# A minibinder on the edge of a reductase-activating protein

The starting design is a minibinder of 93 residues, set against the anaerobic ribonucleoside-triphosphate reductase activating protein of Corynebacterium, or possibly one domain of it.

Target: REGLLDAVVFSGGEPTMHRGLPVVIREVRRRFLALGVGLHTCGYLPSRIHELVDDPTSRPDWVGLDVKALPETLPGVVGCTPAGARNAWESLNFLAEASAAGLLELQVRTTVWHGGILEEQLPRLQEEVASRGLDLVIQWAHDVDSDGHYVGV

Starting design: RRRYLVWFFGGDDDDDDDEDEEEEEEIEEFARAVIRRIQRRQDHPLSPAEEEFVFAALLAALRAFRAAGWSPREQMRVLLLDREEYEELLRER

Backbone model:
Amino acid sequence: REGLLDAVVFSGGEPTMHRGLPVVIREVRRRFLALGVGLHTCGYLPSRIHELVDDPTSRPDWVGLDVKALPETLPGVVGCTPAGARNAWESLNFLAEASAAGLLELQVRTTVWHGGILEEQLPRLQEEVASRGLDLVIQWAHDVDSDGHYVGV
Amino acid sequence: RRRYLVWFFGGDDDDDDDEDEEEEEEIEEFARAVIRRIQRRQDHPLSPAEEEFVFAALLAALRAFRAAGWSPREQMRVLLLDREEYEELLRER
């Protein structure tokens, strides 16, 4: 157990889309009492986020939440619907409350390219995240970023 | 040495993905293929104890995923990362 593996982390596309995720987390916790559980998510499925967090047996120990833009900008950046953008920000609100209550650790992060709307809006994004009691982690993209928020022309 | 078993859903082109053999729900065979990929990636091979622990964790998770409806046809990648690799994953993606 100790020193061989510190944690299991669910990442990739959007782990909350997989209906088995709560079951897997519960089984990992049952079998491996000392393993941490991390979740990386964009937060597009707040009902799945609520399901994971409201039950201590499936709650991650930490969450990395990608907030790629302000709600009005998200559809143009990631190709989601306006409802998807609202869902992402609902998840932020909920996770921020859970973190403030001490239920999990939350890191909110964003990737920003120089010379565009994301850079222009960054101070506002930082303010919105700060107003929820968190420090936004900013990752500056240098050359090419091929994750889901890139919009090629 | 701090290590993270990271699950990626939906598939990603950064791995050389073998065509899975049969959809026989051969969980153990899938887990062994993951272990082989992990070993090929490591600068230093996992010790037998390390490999057994990672394999047990893989099996437990895969069986839980299957009970929840997962099958080997669904794309799922698993990596074993050390702390520096995990931090780099967070920074570059």

The binder's first strand pairs, backbone to backbone, with the target from D6 to G13. Its second helix covers a largely nonpolar patch that includes target L4, V24 and F32, and its third reaches target H40 and W62. All structures and binding outcomes here are computed rather than measured.

## The second helix and its surroundings

The first variant swaps E to R at position 50, where the binder's glutamate only grazes target L4. Computationally, this is predicted to strengthen binding, and the variant becomes the running best. R50 lies against L4 and hydrogen-bonds to its backbone, while binder L5 gains contact with target V8. Arginine probably helps because it can donate a hydrogen bond to a backbone carbonyl, which glutamate cannot.

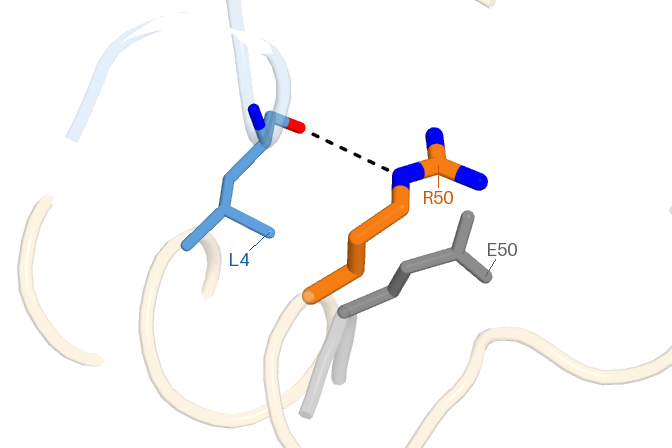
E to R at position 50 beside target L4, with the old side chain gray, the new one orange and target residues blue. Here and below, any dashes link polar atoms that lie close in one sampled model; only those that persist from model to model count as bonds in the text.

The next variant combines F to Q at position 65 with E to Q at position 74. Binder F65 rests on target F10 and V24, whereas E74 has no lasting contact. As modeled, the pair appears to impair binding and is dropped. Q65 keeps only V24, and Q74 stays clear of the target. Losing the aromatic contact with F10 is the likelier cause, though the swaps are not separated.

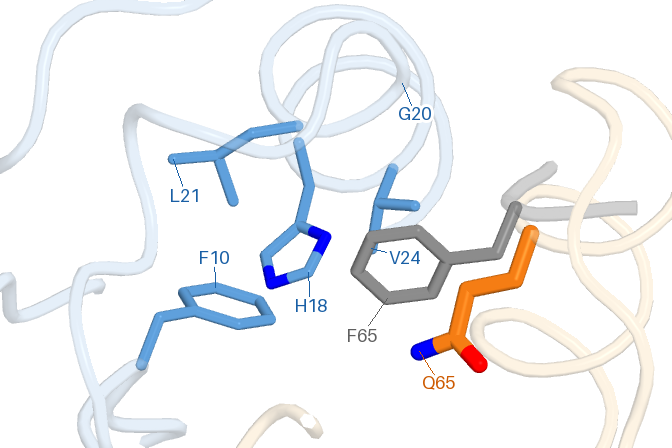
F to Q at position 65, with target F10, L21 and V24.

Binder F53 nestles among target L4, L5 and F32. Where F to G at position 53 is made together with F to V at position 65, predicted affinity falls sharply, and the running best stands. No reliable bound arrangement emerges, so the new contacts cannot be read. Removing both rings plausibly strips the helix of its nonpolar anchors, and glycine may also loosen it.

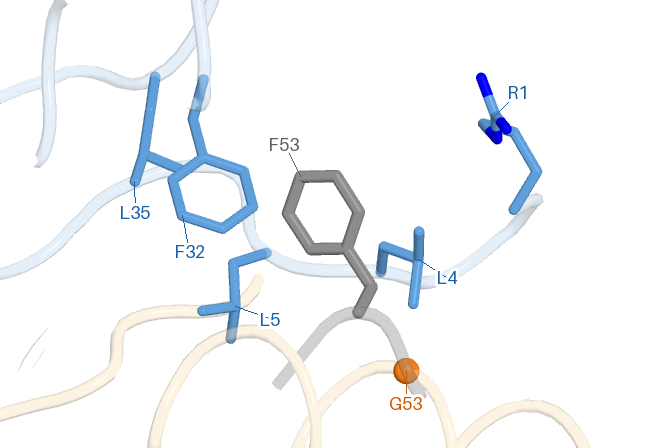
F to G at position 53, with target L4, L5 and F32.

Binder M76, on the second strand, has no persistent target contact. With M to H at position 76, the binder ends up with about the same predicted binding, and the swap is not kept. H76 is equally detached, and contacts gained elsewhere, such as binder F53 with target L35, bring no evident benefit.

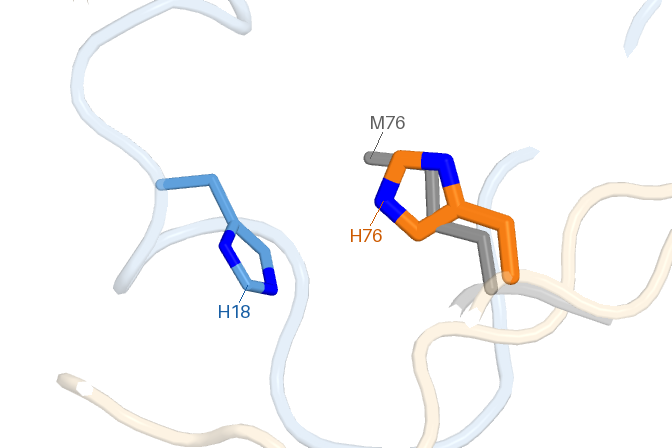
M to H at position 76, with target H18.

Back on the helix, binder A56 touches target F32, and A64 faces target V23, V24 and E27. Swapping A to T at position 56 and A to W at position 64 is predicted to weaken binding greatly, so both are discarded. T56 only brushes target R31 and F32, while W64 meets the same residues as the alanine. Binder R50 loses its hydrogen bond, although R93 gains a salt bridge to target D66. Either larger side chain may hold the helix away from a close-fitting surface.

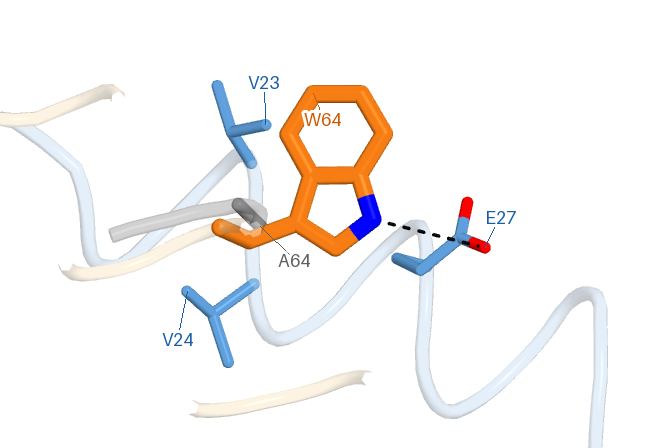
A to W at position 64, with target V23, V24 and E27.

Modeled next is F to K at position 53 alone, replacing the ring that contacts target L4, L5 and F32. It appears to impair binding severely and is set aside. K53 reaches only L4. A flexible, charged chain is presumably a poor substitute for a broad ring in this oily hollow.

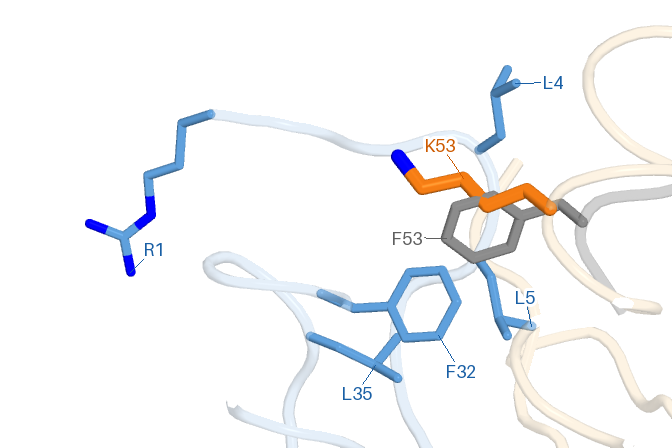
F to K at position 53, with target L4, L5 and F32.

In the running best, binder R2 has no stable contact, and A60 lightly touches target E27, R31 and F32. Where R to Y at position 2 accompanies A to K at position 60, predicted affinity drops steeply, and neither is retained. Y2 meets target D6 and forms a backbone hydrogen bond with it. K60 makes a salt bridge to E27 but sits near the positive R31, and binder A56 loses target F32. Repulsion and crowding may outweigh the salt bridge, though the tyrosine could also contribute.

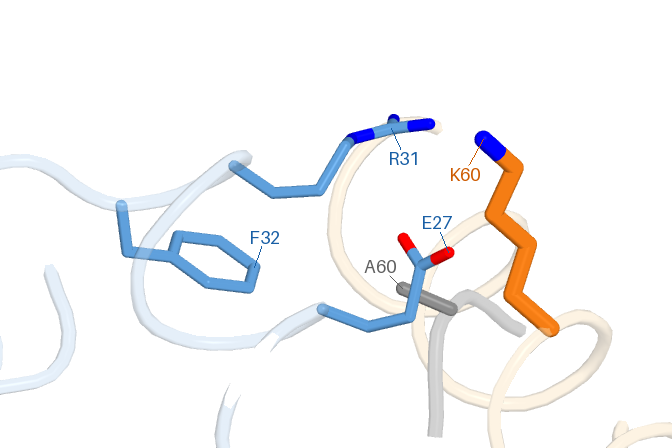
A to K at position 60, with target E27, R31 and F32.

## The paired strand and the flanking helices

Binder R3 leans on target L5 and pairs through its backbone with target D6 and A7, while binder L90 touches target H40. With R to T at position 3 and L to V at position 90, the binder ends up binding better in the prediction, and this becomes the running best. T3 preserves the pairing and adds a hydrogen bond to the backbone of target L4, as binder R50 shifts its own bond to target G3. V90 meets target R109 and makes a backbone hydrogen bond with target Q139. Threonine suits strands and valine may seat the third helix better, but the credit cannot be divided.

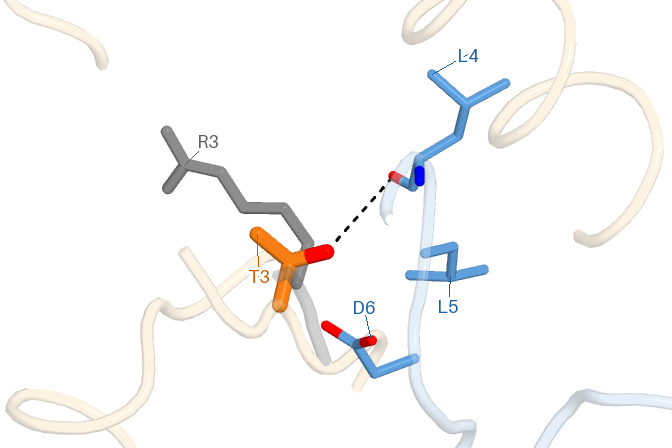
R to T at position 3, with target L4, L5 and D6.

Binder F65 now contacts target L21 as well as F10 and V24. Swapping H for it, F to H at position 65, is predicted to weaken binding, and the phenylalanine stays. H65, like the earlier glutamine, keeps only V24. A ring alone seems insufficient here, as the site apparently favors one that is large and nonpolar.

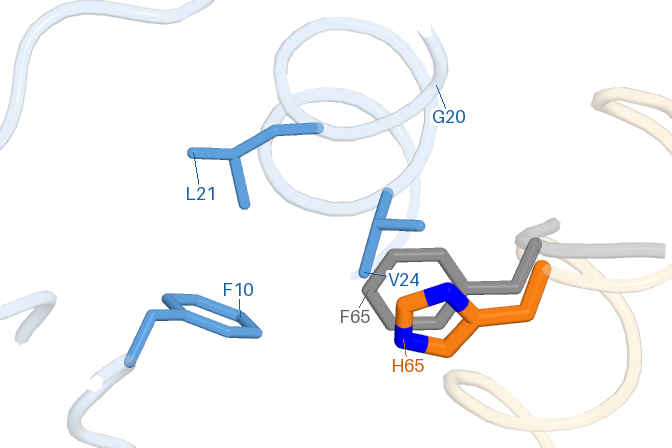
F to H at position 65, with target F10, L21 and V24.

Binder W7 pairs with the backbone of target V9 and S11 and lies against target F10. Modeling W to F at position 7 suggests enhanced binding, making this the running best. F7 retains those contacts and adds target V8, while binder F9 regains a backbone hydrogen bond to target S11. The smaller ring probably fits more snugly beside the paired strands.

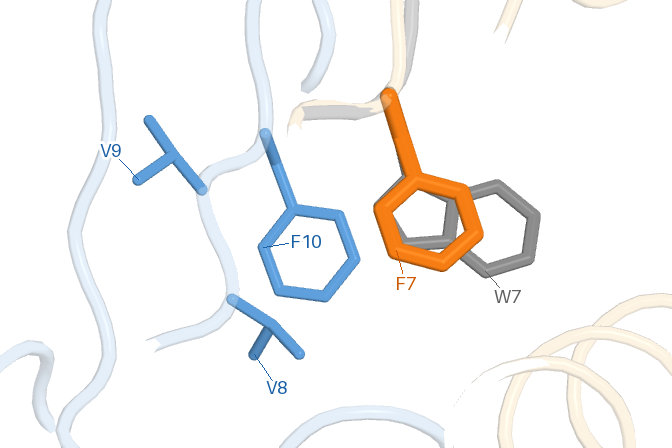
W to F at position 7, with target V8, V9 and F10.

The following variant makes F to W at position 7, replacing the ring beside target V8 and F10, and F to H at position 9. Binder F9 touches target F10, P15 and H18 and pairs with target S11 and G13. Where both swaps are made, predicted affinity slips, so the phenylalanines remain. W7 loses V8, and H9 keeps only H18 and the bond to G13. Since tryptophan has already fared less well at position 7, the histidine's own cost is uncertain.

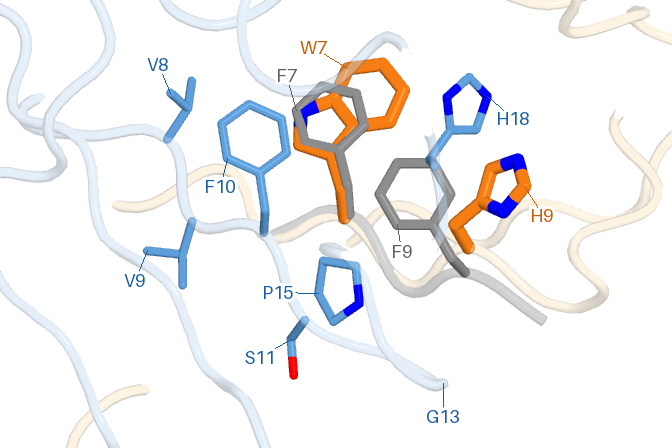
F to H at position 9 and F to W at position 7, with target V8, F10, P15 and H18.

Binder G11, in the loop beyond the strand, makes no sustained contact. As for G to N at position 11, the binder is expected to bind about as well as before, and the glycine is kept. N11 also stays off the target, which probably explains the indifference.

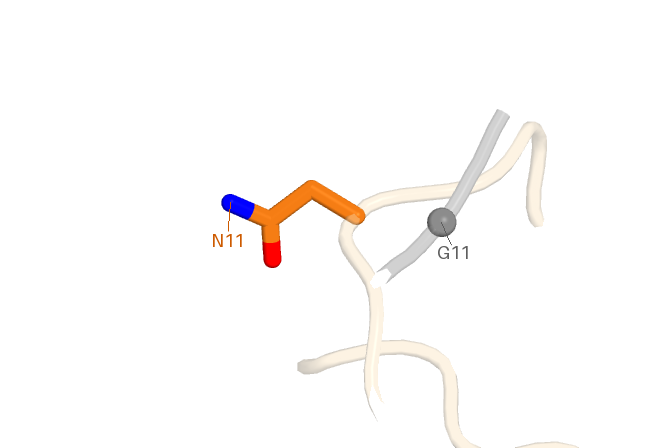
G to N at position 11, with no target residue near enough to draw.

Binder Y4 spans target A7, V9 and W62. Swapping Y to N at position 4 is computed to weaken binding and is not carried forward. N4 touches only V9, apparently too short and polar to cover the surface that the ring does.

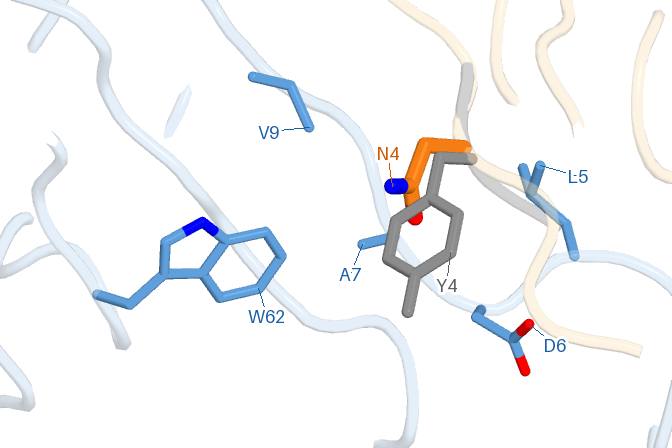
Y to N at position 4, with target A7, V9 and W62.

Binder A64 now sits against target V24 and E27, and V90 meets target R109 and Q139. Modeled together, A to F at position 64 and V to Q at position 90 appear to impair binding greatly, and both are dropped. F64 adds target V23, while Q90 gives up both partners for target H40. Either swap could be responsible, but the earlier tryptophan variant also hints that position 64 has little room.

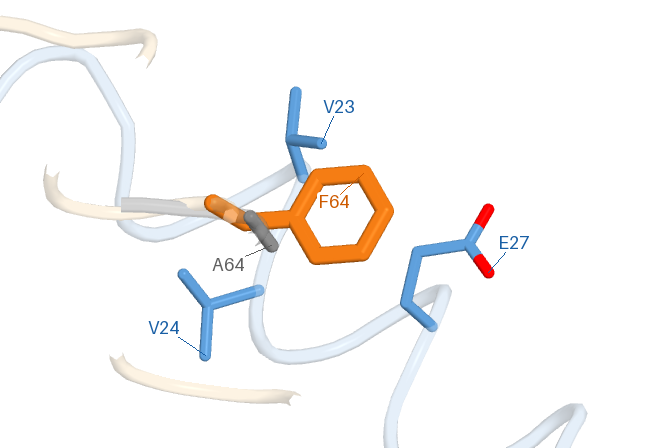
A to F at position 64, with target V23, V24 and E27.

Binder F8 lies over target S11 and G12, and binder D12 has no regular contact. Where F to V at position 8 joins D to P at position 12, predicted affinity climbs, and this becomes the running best. V8 touches only G12, and P12 remains off the target. Elsewhere, binder R2 forms a salt bridge with target D6, and binder R93 hydrogen-bonds to target S11 and the backbone of G12. Removing the ring may make room for R93, and proline may stiffen the loop, but neither swap is tested alone.

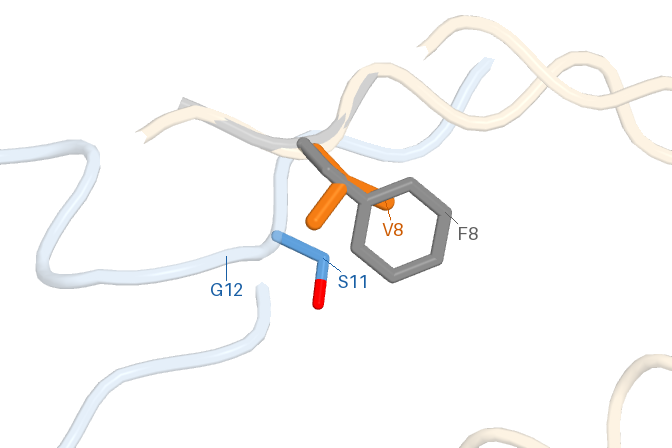
F to V at position 8, with target S11 and G12.

## The whole interface

This last variant is the best overall, with a confidently modeled interface and far better predicted binding than the start. It carries T3, F7, V8, P12, R50 and V90.

Final design: RRTYLVFVFGGPDDDDDDEDEEEEEEIEEFARAVIRRIQRRQDHPLSPAREEFVFAALLAALRAFRAAGWSPREQMRVLLLDREEYEELVRER

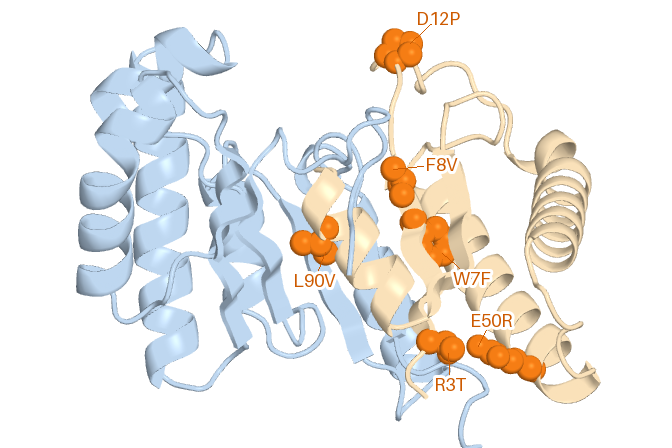
The final complex, with the target pale blue, the binder pale orange and side chains that differ from the start as orange spheres.

The predictions favor a binder strand paired with target D6 to G13, carrying tyrosine at position 4 against target W62 and phenylalanine rather than tryptophan at position 7. On the second helix, they favor phenylalanines at 53 and 65 for the target's nonpolar patches, and arginine at 50 to reach its backbone. Binder F9 and Y86 supply further aromatic contacts, while T3, V8, P12 and V90 are supported only in pairs.

The predictions argue against smaller or polar replacements at binder positions 4, 53 and 65. Less certainly, because those swaps come in combinations, they argue against enlarging the alanines at 56, 60 and 64, even when a new salt bridge or extra contact results.